The target is a bacterial STAS domain-containing protein: MGPVESNTEMSIEVRNGNLHVRLQGAFGIDTAMILTSHISRRYREGSNVFIHTSGVTTVSPQSREMFQTMLGVYNLPVKHIYLMGEKGFKICHDGGRVIVRNTSGSRKKCGNSCKNCR

The starting binder is a nanobody (VHH): QVQLQESGGGLVQAGGSLRLSCTTSGLTSGIDLLSWFRQAPGEEREFVGAIKTGDGRLDYADSVKGRFTISRDNAKNTFYLQMNSLKTEDTAVYYCAALLLLSRRGLAYYVYWGQGTQVTVSS

In silico complex, binder last:
């Protein structure tokens, strides 16, 4: 099998000392592996990571488990990693947080910490 | 541009052992992670274990800890999955994968997959 050219595009930048990743396209196993490696390379201790999911079209169940696994493989600080937007609920890792805009259906049910977005 | 070739699969009785090999070729200096996955019929692809190339750190799925071991032979550009105490639940196609850091504007990472090798554990 040749290289998997991702159908998922990522842009990554540092803003006010925090890492911002914007995802576009399907969130699959390769996405989870690439995303965690990107974060690991760029992450600075003590800062936060914001993964913006508004451009995510689909999330496979195995990619959620892969994201969780790869956070461990790269020893990333799960409590500092935030999923921005409603697709974040489909990706959310144990100990993670999902931040959504306040709407009638998704108001602050996770408060300012969404780690238990059961 | 990395090519991965698995070998060593086959039929083995439960309780037995098998060693899988994954030979890497091409631009291998950029590999950040080498990993094994498996997929049983009708199921999702599952993480088995990985080695980080920079520091040699090993990670394994809970289902295989203590039974499976990953190792490398850099002289042969090969990494291995030693599978001991095999169970019928270990029956799957096993894939090796390499996560590469490549220098490109905007996107620097790619995942390469091997073609897979069948492991069948009979009771």
């Amino acid at each position: 099998m040749g290289p998997v050219e991702s159908n998922t595009e990522m842009s990554i930048e540092v803003r006010n000392g925090n890492l911002h990743v914007r995802l576009q396209g399907a969130f699959g196993i390769d996405t989870a592996m690439i995303l965690t490696s990107h974060i690991s390379r760029r992450y600075r201790e003590g800062s936060n990571v914001f993964i913006h999911t508004s451009g995510v079209t689909t999330v496979s169940p195995q990619s959620r488990e892969m994201f969780q696994t790869m956070l461990g493989v790269y020893n990333l600080p799960v409590k500092h990693i935030y999923l921005m937007g409603e697709k974040g609920f489909k990706i959310c890792h144990d100990g993670g947080r999902v931040i959504v805009r306040n709407t009638s259906g998704s108001r602050k049910k996770c408060g300012n910490s969404c780690k238990n977005c059961r | 541009q990395v090519q991965l070739q698995e070998s060593g699969g086959g039929l083995v009785q439960a309780g037995g052992s098998l060693r899988l090999s994954c030979t890497t070729s091409g631009l291998t200096s950029g590999i950040d992670l080498l990993s094994w996955f498996r997929q049983a019929p009708g199921e999702e692809r599952e993480f088995v274990g990985a080695i980080k190339t920079g520091d040699g750190r090993l990670d394994y799925a809970d289902s295989v800890k203590g039974r499976f071991t990953i190792s490398r032979d850099n002289a042969k550009n090969t990494f291995y999955l030693q599978m001991n105490s095999l169970k019928t639940e270990d029956t799957a196609v096993y894939y090796c994968a390499a996560l590469l850091l490549l220098s490109r504007r905007g996107l620097a990472y790619y995942v390469y997959w091997g073609q897979g090798t069948q492991v069948t554990v009979s009771s």

The site is mostly helical. On the target, a hydrophobic patch (Ile29, Met33, Ile34, Met66, Met70, Val73, Tyr74) is accompanied by acidic Asp30, polar Ser37 and His38, and basic Arg41 and Arg42. The nanobody meets it with all three CDR loops and with framework residues. Numbering is sequential along each chain, and mutations always refer to the binder. All structures and binding effects here are computed rather than measured.

With Tyr109 to Glu and Val111 to Arg, the binder is predicted to bind far worse. In CDR3, Tyr109 lies against target Ile34, Ser37, His38 and Arg41, and Val111 against target Asp30, Met33 and Ile34. The variant has no reliable pose, plausibly because charges replace nonpolar packing around target Ile34.

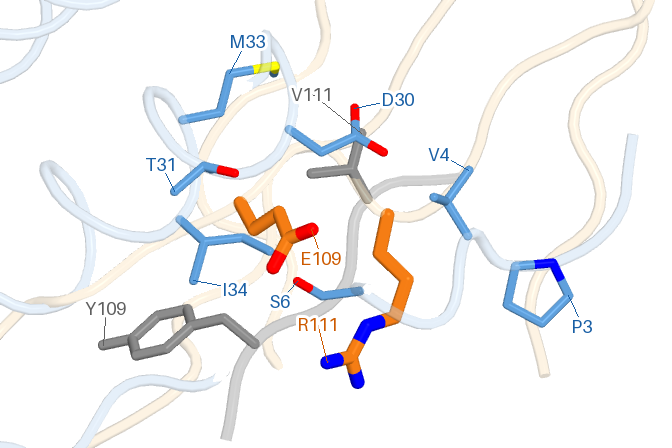
Tyr109 to Glu and Val111 to Arg, overlaid on the earlier pose near target Asp30, Met33 and Ile34, with old side chains gray, new ones orange and target residues blue. These views use one predicted model apiece and draw its polar contacts as dashes; some don't hold up in repeat predictions, and the text doesn't count them.

Mutating Gly106 to Leu and Tyr112 to Phe leaves the predicted hold about the same. Position 106 loses a marginal contact with target His38, and position 112 leaves target Pro3, while binder Leu107 gains contact with target His38. The starting design is retained.

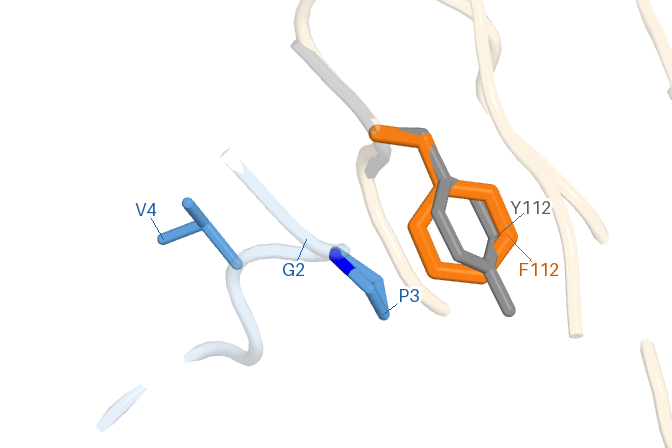
Tyr112 to Phe near target Gly2, Pro3 and Val4.

Computationally, the binder carrying Asp32 to Glu and Tyr109 to Phe compares favorably with the start. In CDR1, position 32 exchanges hydrogen bonds to target Ser37 and Tyr74 for a salt bridge with target Arg41, probably helped by the longer side chain. Phe109 keeps the tyrosine's contacts without its hydroxyl. This variant becomes the working design.

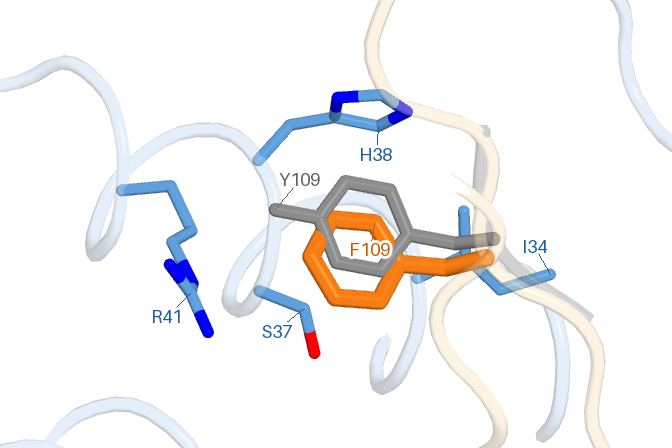
Tyr109 to Phe beside target Ile34, Ser37, His38 and Arg41.

If Glu32 is mutated to Gln and Arg57 to Val, the complex is expected to form far less readily. No dependable pose emerges. Arg57, in CDR2, only grazes target Gly72, Val73 and Asn75, so losing the charge that pairs with target Arg41 is the likelier cause, though neither mutation is isolated.

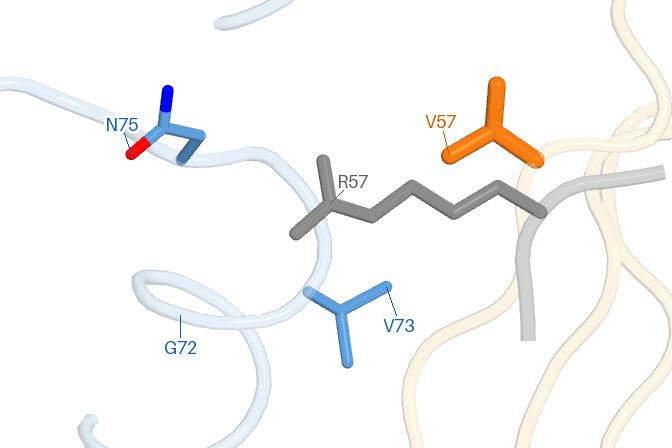
Arg57 to Val near target Gly72, Val73 and Asn75.

The modeled complex suggests that Leu99 to His with Leu101 to Asp greatly loosens binding. Both CDR3 leucines make only light contact. His99 now meets target Met33 and Met70, and Asp101 forms a salt bridge with target Arg41, but binder Val111 and Trp113 lose their packing against target Asp30 and Ile29. Burying polar histidine among methionines may also be costly.

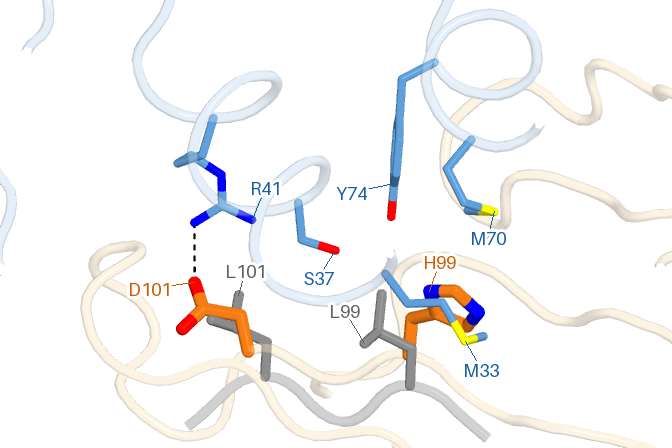
Leu99 to His and Leu101 to Asp among target Met33, Ser37, Arg41, Met70 and Tyr74.

Incorporating Ser35 to Arg and Tyr110 to Asn is predicted to reduce affinity sharply, leaving no trustworthy pose. Ser35 in CDR1 just reaches target Met33, while Tyr110 has no stable target contact. A long, charged arginine may not fit beside that methionine.

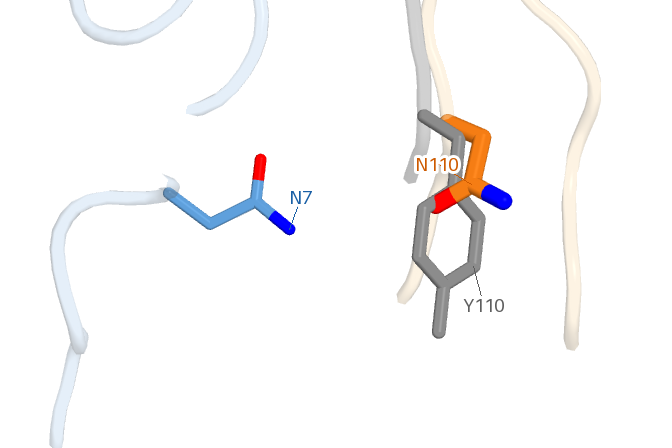
Tyr110 to Asn, overlaid on the earlier pose near target Asn7.

As for Leu99 to Tyr and Leu107 to Met, predicted binding ends up much worse. Leu99 brushes target Ser37 and Tyr74, and Leu107 rests on target Arg41. The variant cannot be placed with confidence; a bulky ring at 99 may crowd the interface.

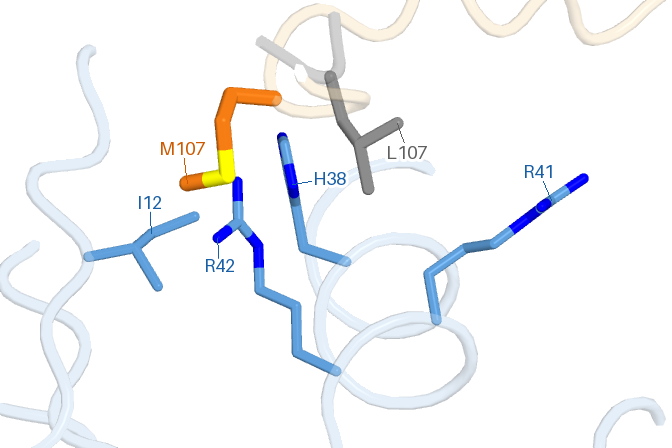
Leu107 to Met, overlaid on the earlier pose near target His38, Arg41 and Arg42.

Mutating Arg57 to His and Leu99 to Lys makes the predicted hold far looser, again without a reliable pose. Both original residues touch the target only lightly. Histidine, tyrosine and lysine all add polarity at 99, suggesting a preference for an aliphatic residue, although each comes with a second mutation.

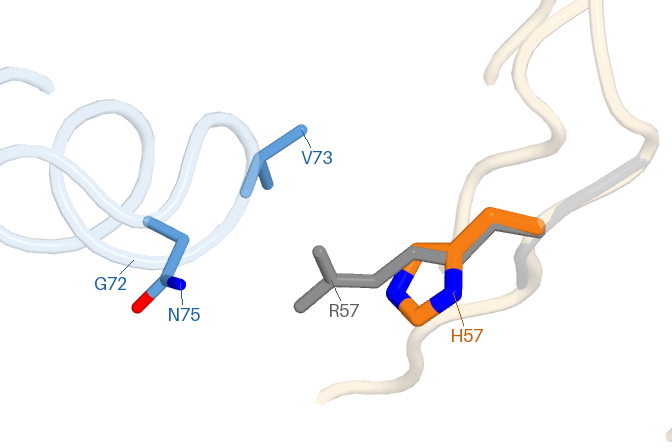
Arg57 to His, overlaid on the earlier pose near target Gly72, Val73 and Asn75.

The binder carrying Asp59 to Tyr and Phe109 to Leu is computed to bind better than the working design. Tyr59, in CDR2, keeps the contact with target Val73, offers it a less polar surface and hydrogen bonds to its backbone. Leu109 covers target Ile34, Ser37 and His38 but releases Arg41. Binder Glu32 adds hydrogen bonds to target Ser37 and Tyr74, perhaps because leucine leaves more room. Both mutations are carried forward.

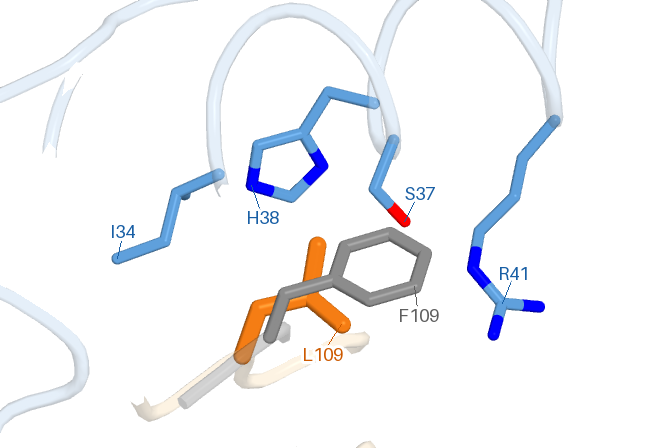
Phe109 to Leu beside target Ile34, Ser37, His38 and Arg41.

With Leu33 to Phe and Ala108 to Thr, the complex is expected to form much less readily. In CDR1, Phe33 extends the leucine's contact with target Met70 to Met33 and Val73, while binder Lys52 loses its packing on target Val73. Position 108 has no lasting contact in either design. The larger ring may displace its neighbors.

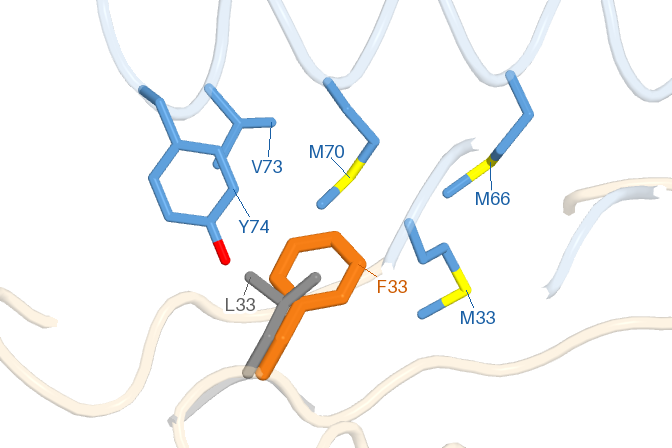
Leu33 to Phe among target Met33, Met66, Met70, Val73 and Tyr74.

The model suggests that Leu100 to Val with Gly106 to Thr tightens binding. Neither CDR3 position holds a steady target contact before or after, and binder Lys52 loses contact with target Tyr74, so the contacts do not explain the gain. The β-branched residues might stiffen the loop. This variant becomes the working design.

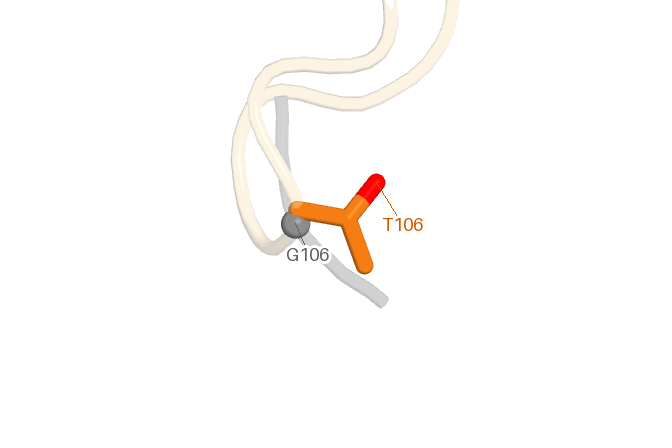
Gly106 to Thr, with no target residue close enough to be drawn.

Incorporating Glu32 to Tyr and Leu107 to Arg is expected to reduce affinity greatly, and the pose becomes uncertain. Tyrosine cannot reproduce the glutamate's salt bridge to target Arg41. Arginine adds positive charge where Leu107 skims target His38 and Arg42, which may cause repulsion.

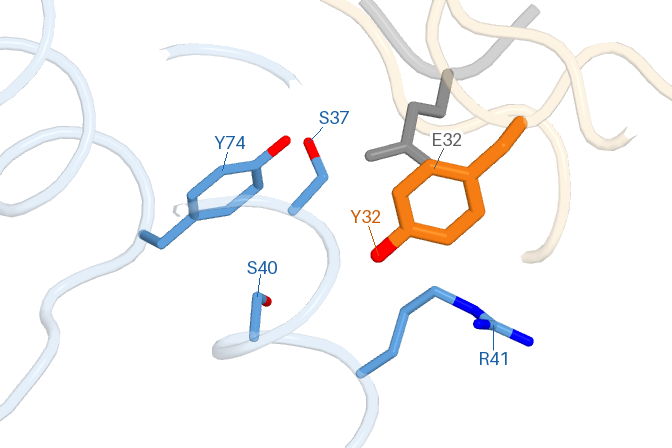
Glu32 to Tyr, overlaid near target Ser37, Ser40, Arg41 and Tyr74.

With Tyr59 to Phe and Val111 to Pro, the binder ends up with weaker predicted binding. Phe59 contacts target Gly72 and Val73 but lacks the backbone hydrogen bond. Pro111 keeps target Asp30 and Ile34 but loses Met33, and binder Leu99 leaves target Ile34, so thinner hydrophobic packing may contribute.

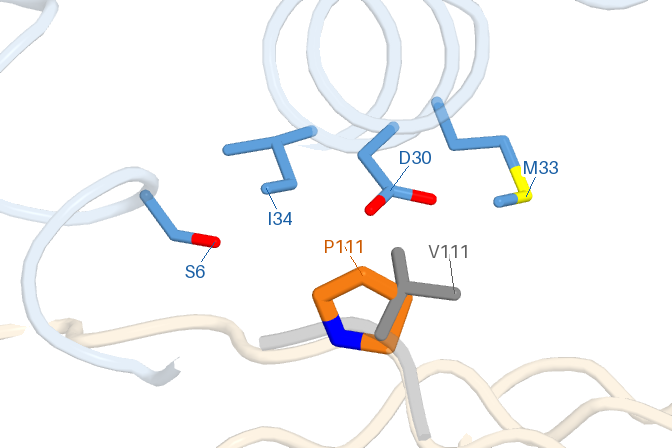
Val111 to Pro beside target Asp30, Met33 and Ile34.

Reverting Tyr59 to Asp and Leu109 to Phe loosens the predicted hold. Asp59 loses the hydrogen bond to target Val73. Phe109 regains target Arg41, but binder Glu32 loses its bonds to target Ser37 and Tyr74, and binder Arg104 approaches the like-charged target Arg41. The result supports the Tyr59 and Leu109 pair without separating their effects.

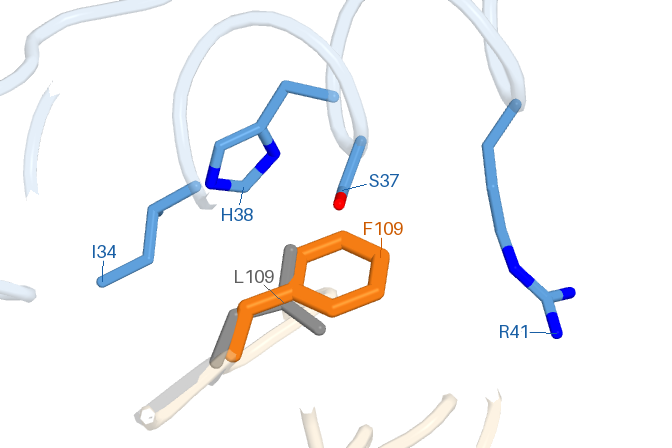
Leu109 to Phe beside target Ile34, Ser37, His38 and Arg41.

Computationally, the binder carrying Leu101 to Asn and Val111 to Asn compares unfavorably with the working design. Asn101 still lies against target Arg41. Asn111 gains a hydrogen bond to target Asp30 but loses Ile34, and binder Leu99 leaves target Met33 and Ile34. The new bond apparently does not repay the lost packing.

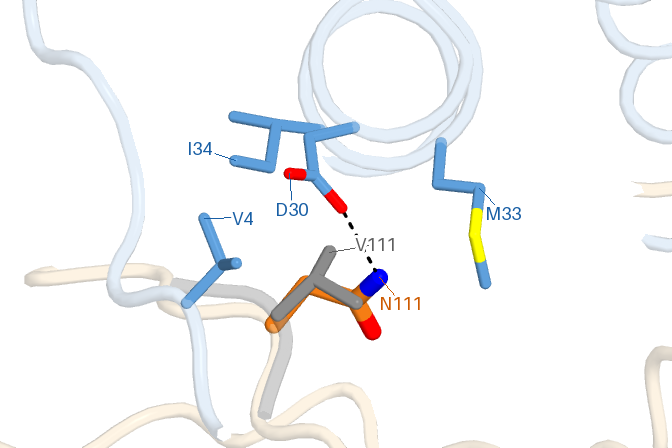
Val111 to Asn beside target Asp30, Met33 and Ile34.

If Tyr59 is mutated to Val and Tyr110 to Asn, the complex is expected to form about as readily, and the working design stays. Val59 still contacts target Val73, though both it and binder Lys52 lack their predecessors' hydrogen bonds to that backbone. Position 110 remains at the fringe of target Ile34. Tolerance of Asn110 here points to Ser35 to Arg as the likelier cause of the earlier loss.

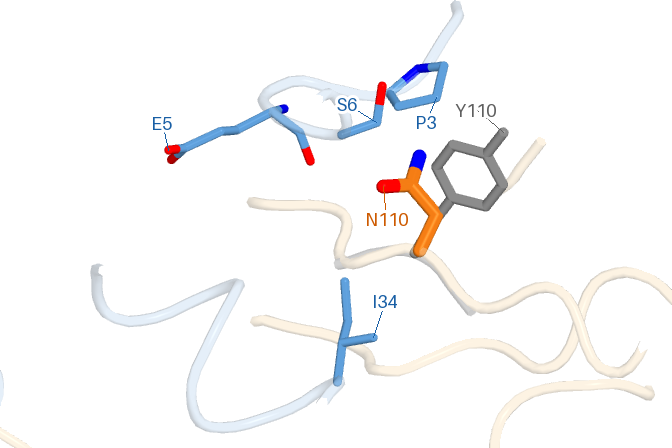
Tyr110 to Asn near target Pro3, Glu5, Ser6 and Ile34.

The modeled complex suggests that Tyr59 to His with Tyr112 to Glu leaves binding essentially unchanged. His59 contacts target Val73 without the hydrogen bond, and Glu112 leaves target Pro3. Neither interaction seems essential, although new framework contacts with target Ile29 and Pro61 may compensate. The mutations are not kept.

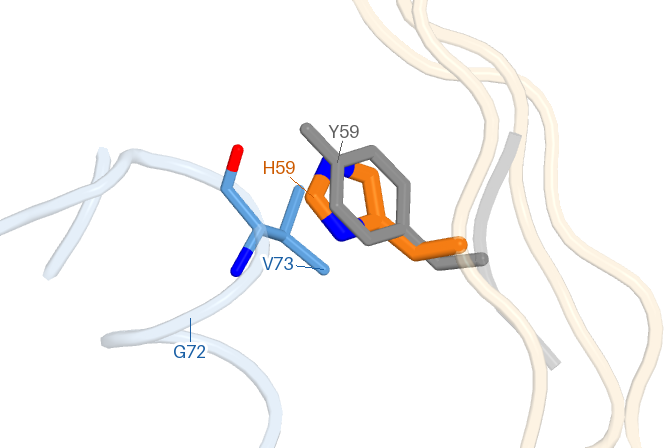
Tyr59 to His near target Gly72 and Val73.

The best design overall carries Glu32, Tyr59, Val100, Thr106 and Leu109. It has a confidently modeled interface and is predicted to bind far better than the start: QVQLQESGGGLVQAGGSLRLSCTTSGLTSGIELLSWFRQAPGEEREFVGAIKTGDGRLYYADSVKGRFTISRDNAKNTFYLQMNSLKTEDTAVYYCAALVLLSRRTLALYVYWGQGTQVTVSS

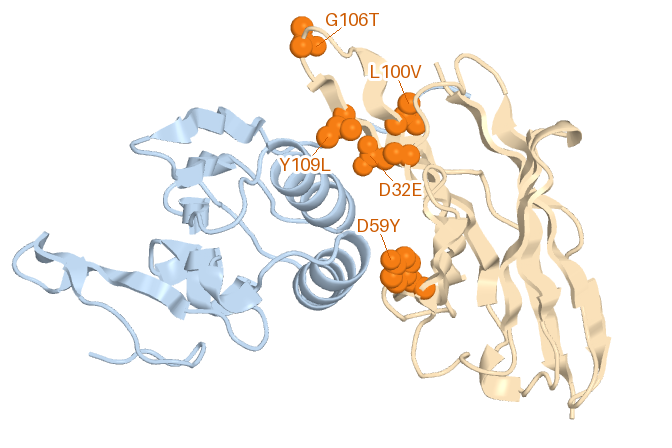
The final complex, with the target pale blue, the binder pale orange and side chains that differ from the start as orange spheres.

The predictions favor a binder with Glu32 pairing with target Arg41 and hydrogen bonding to target Ser37 and Tyr74. Around it they favor aliphatic side chains: Leu99, Leu109 and Val111 over target Ile34 and its neighbors, Leu33 on target Met70, and Leu101 along target Arg41. Framework Phe37, Phe47 and Trp113, never varied, cover target Ile29, Met66 and Thr69, with Trp113 also bonding to target Asp30. Position 59 appears to suit an uncharged residue against target Val73, while 110 and 112 seem tolerant. Val100 and Thr106 help as a pair without steady target contact.

Because mutations come in pairs, individual preferences remain inferences. The predictions disfavor removing the charge at 32, placing polar or charged residues at 99 and 111, enlarging 33 or 35, and adding positive charge near target Arg41 and Arg42.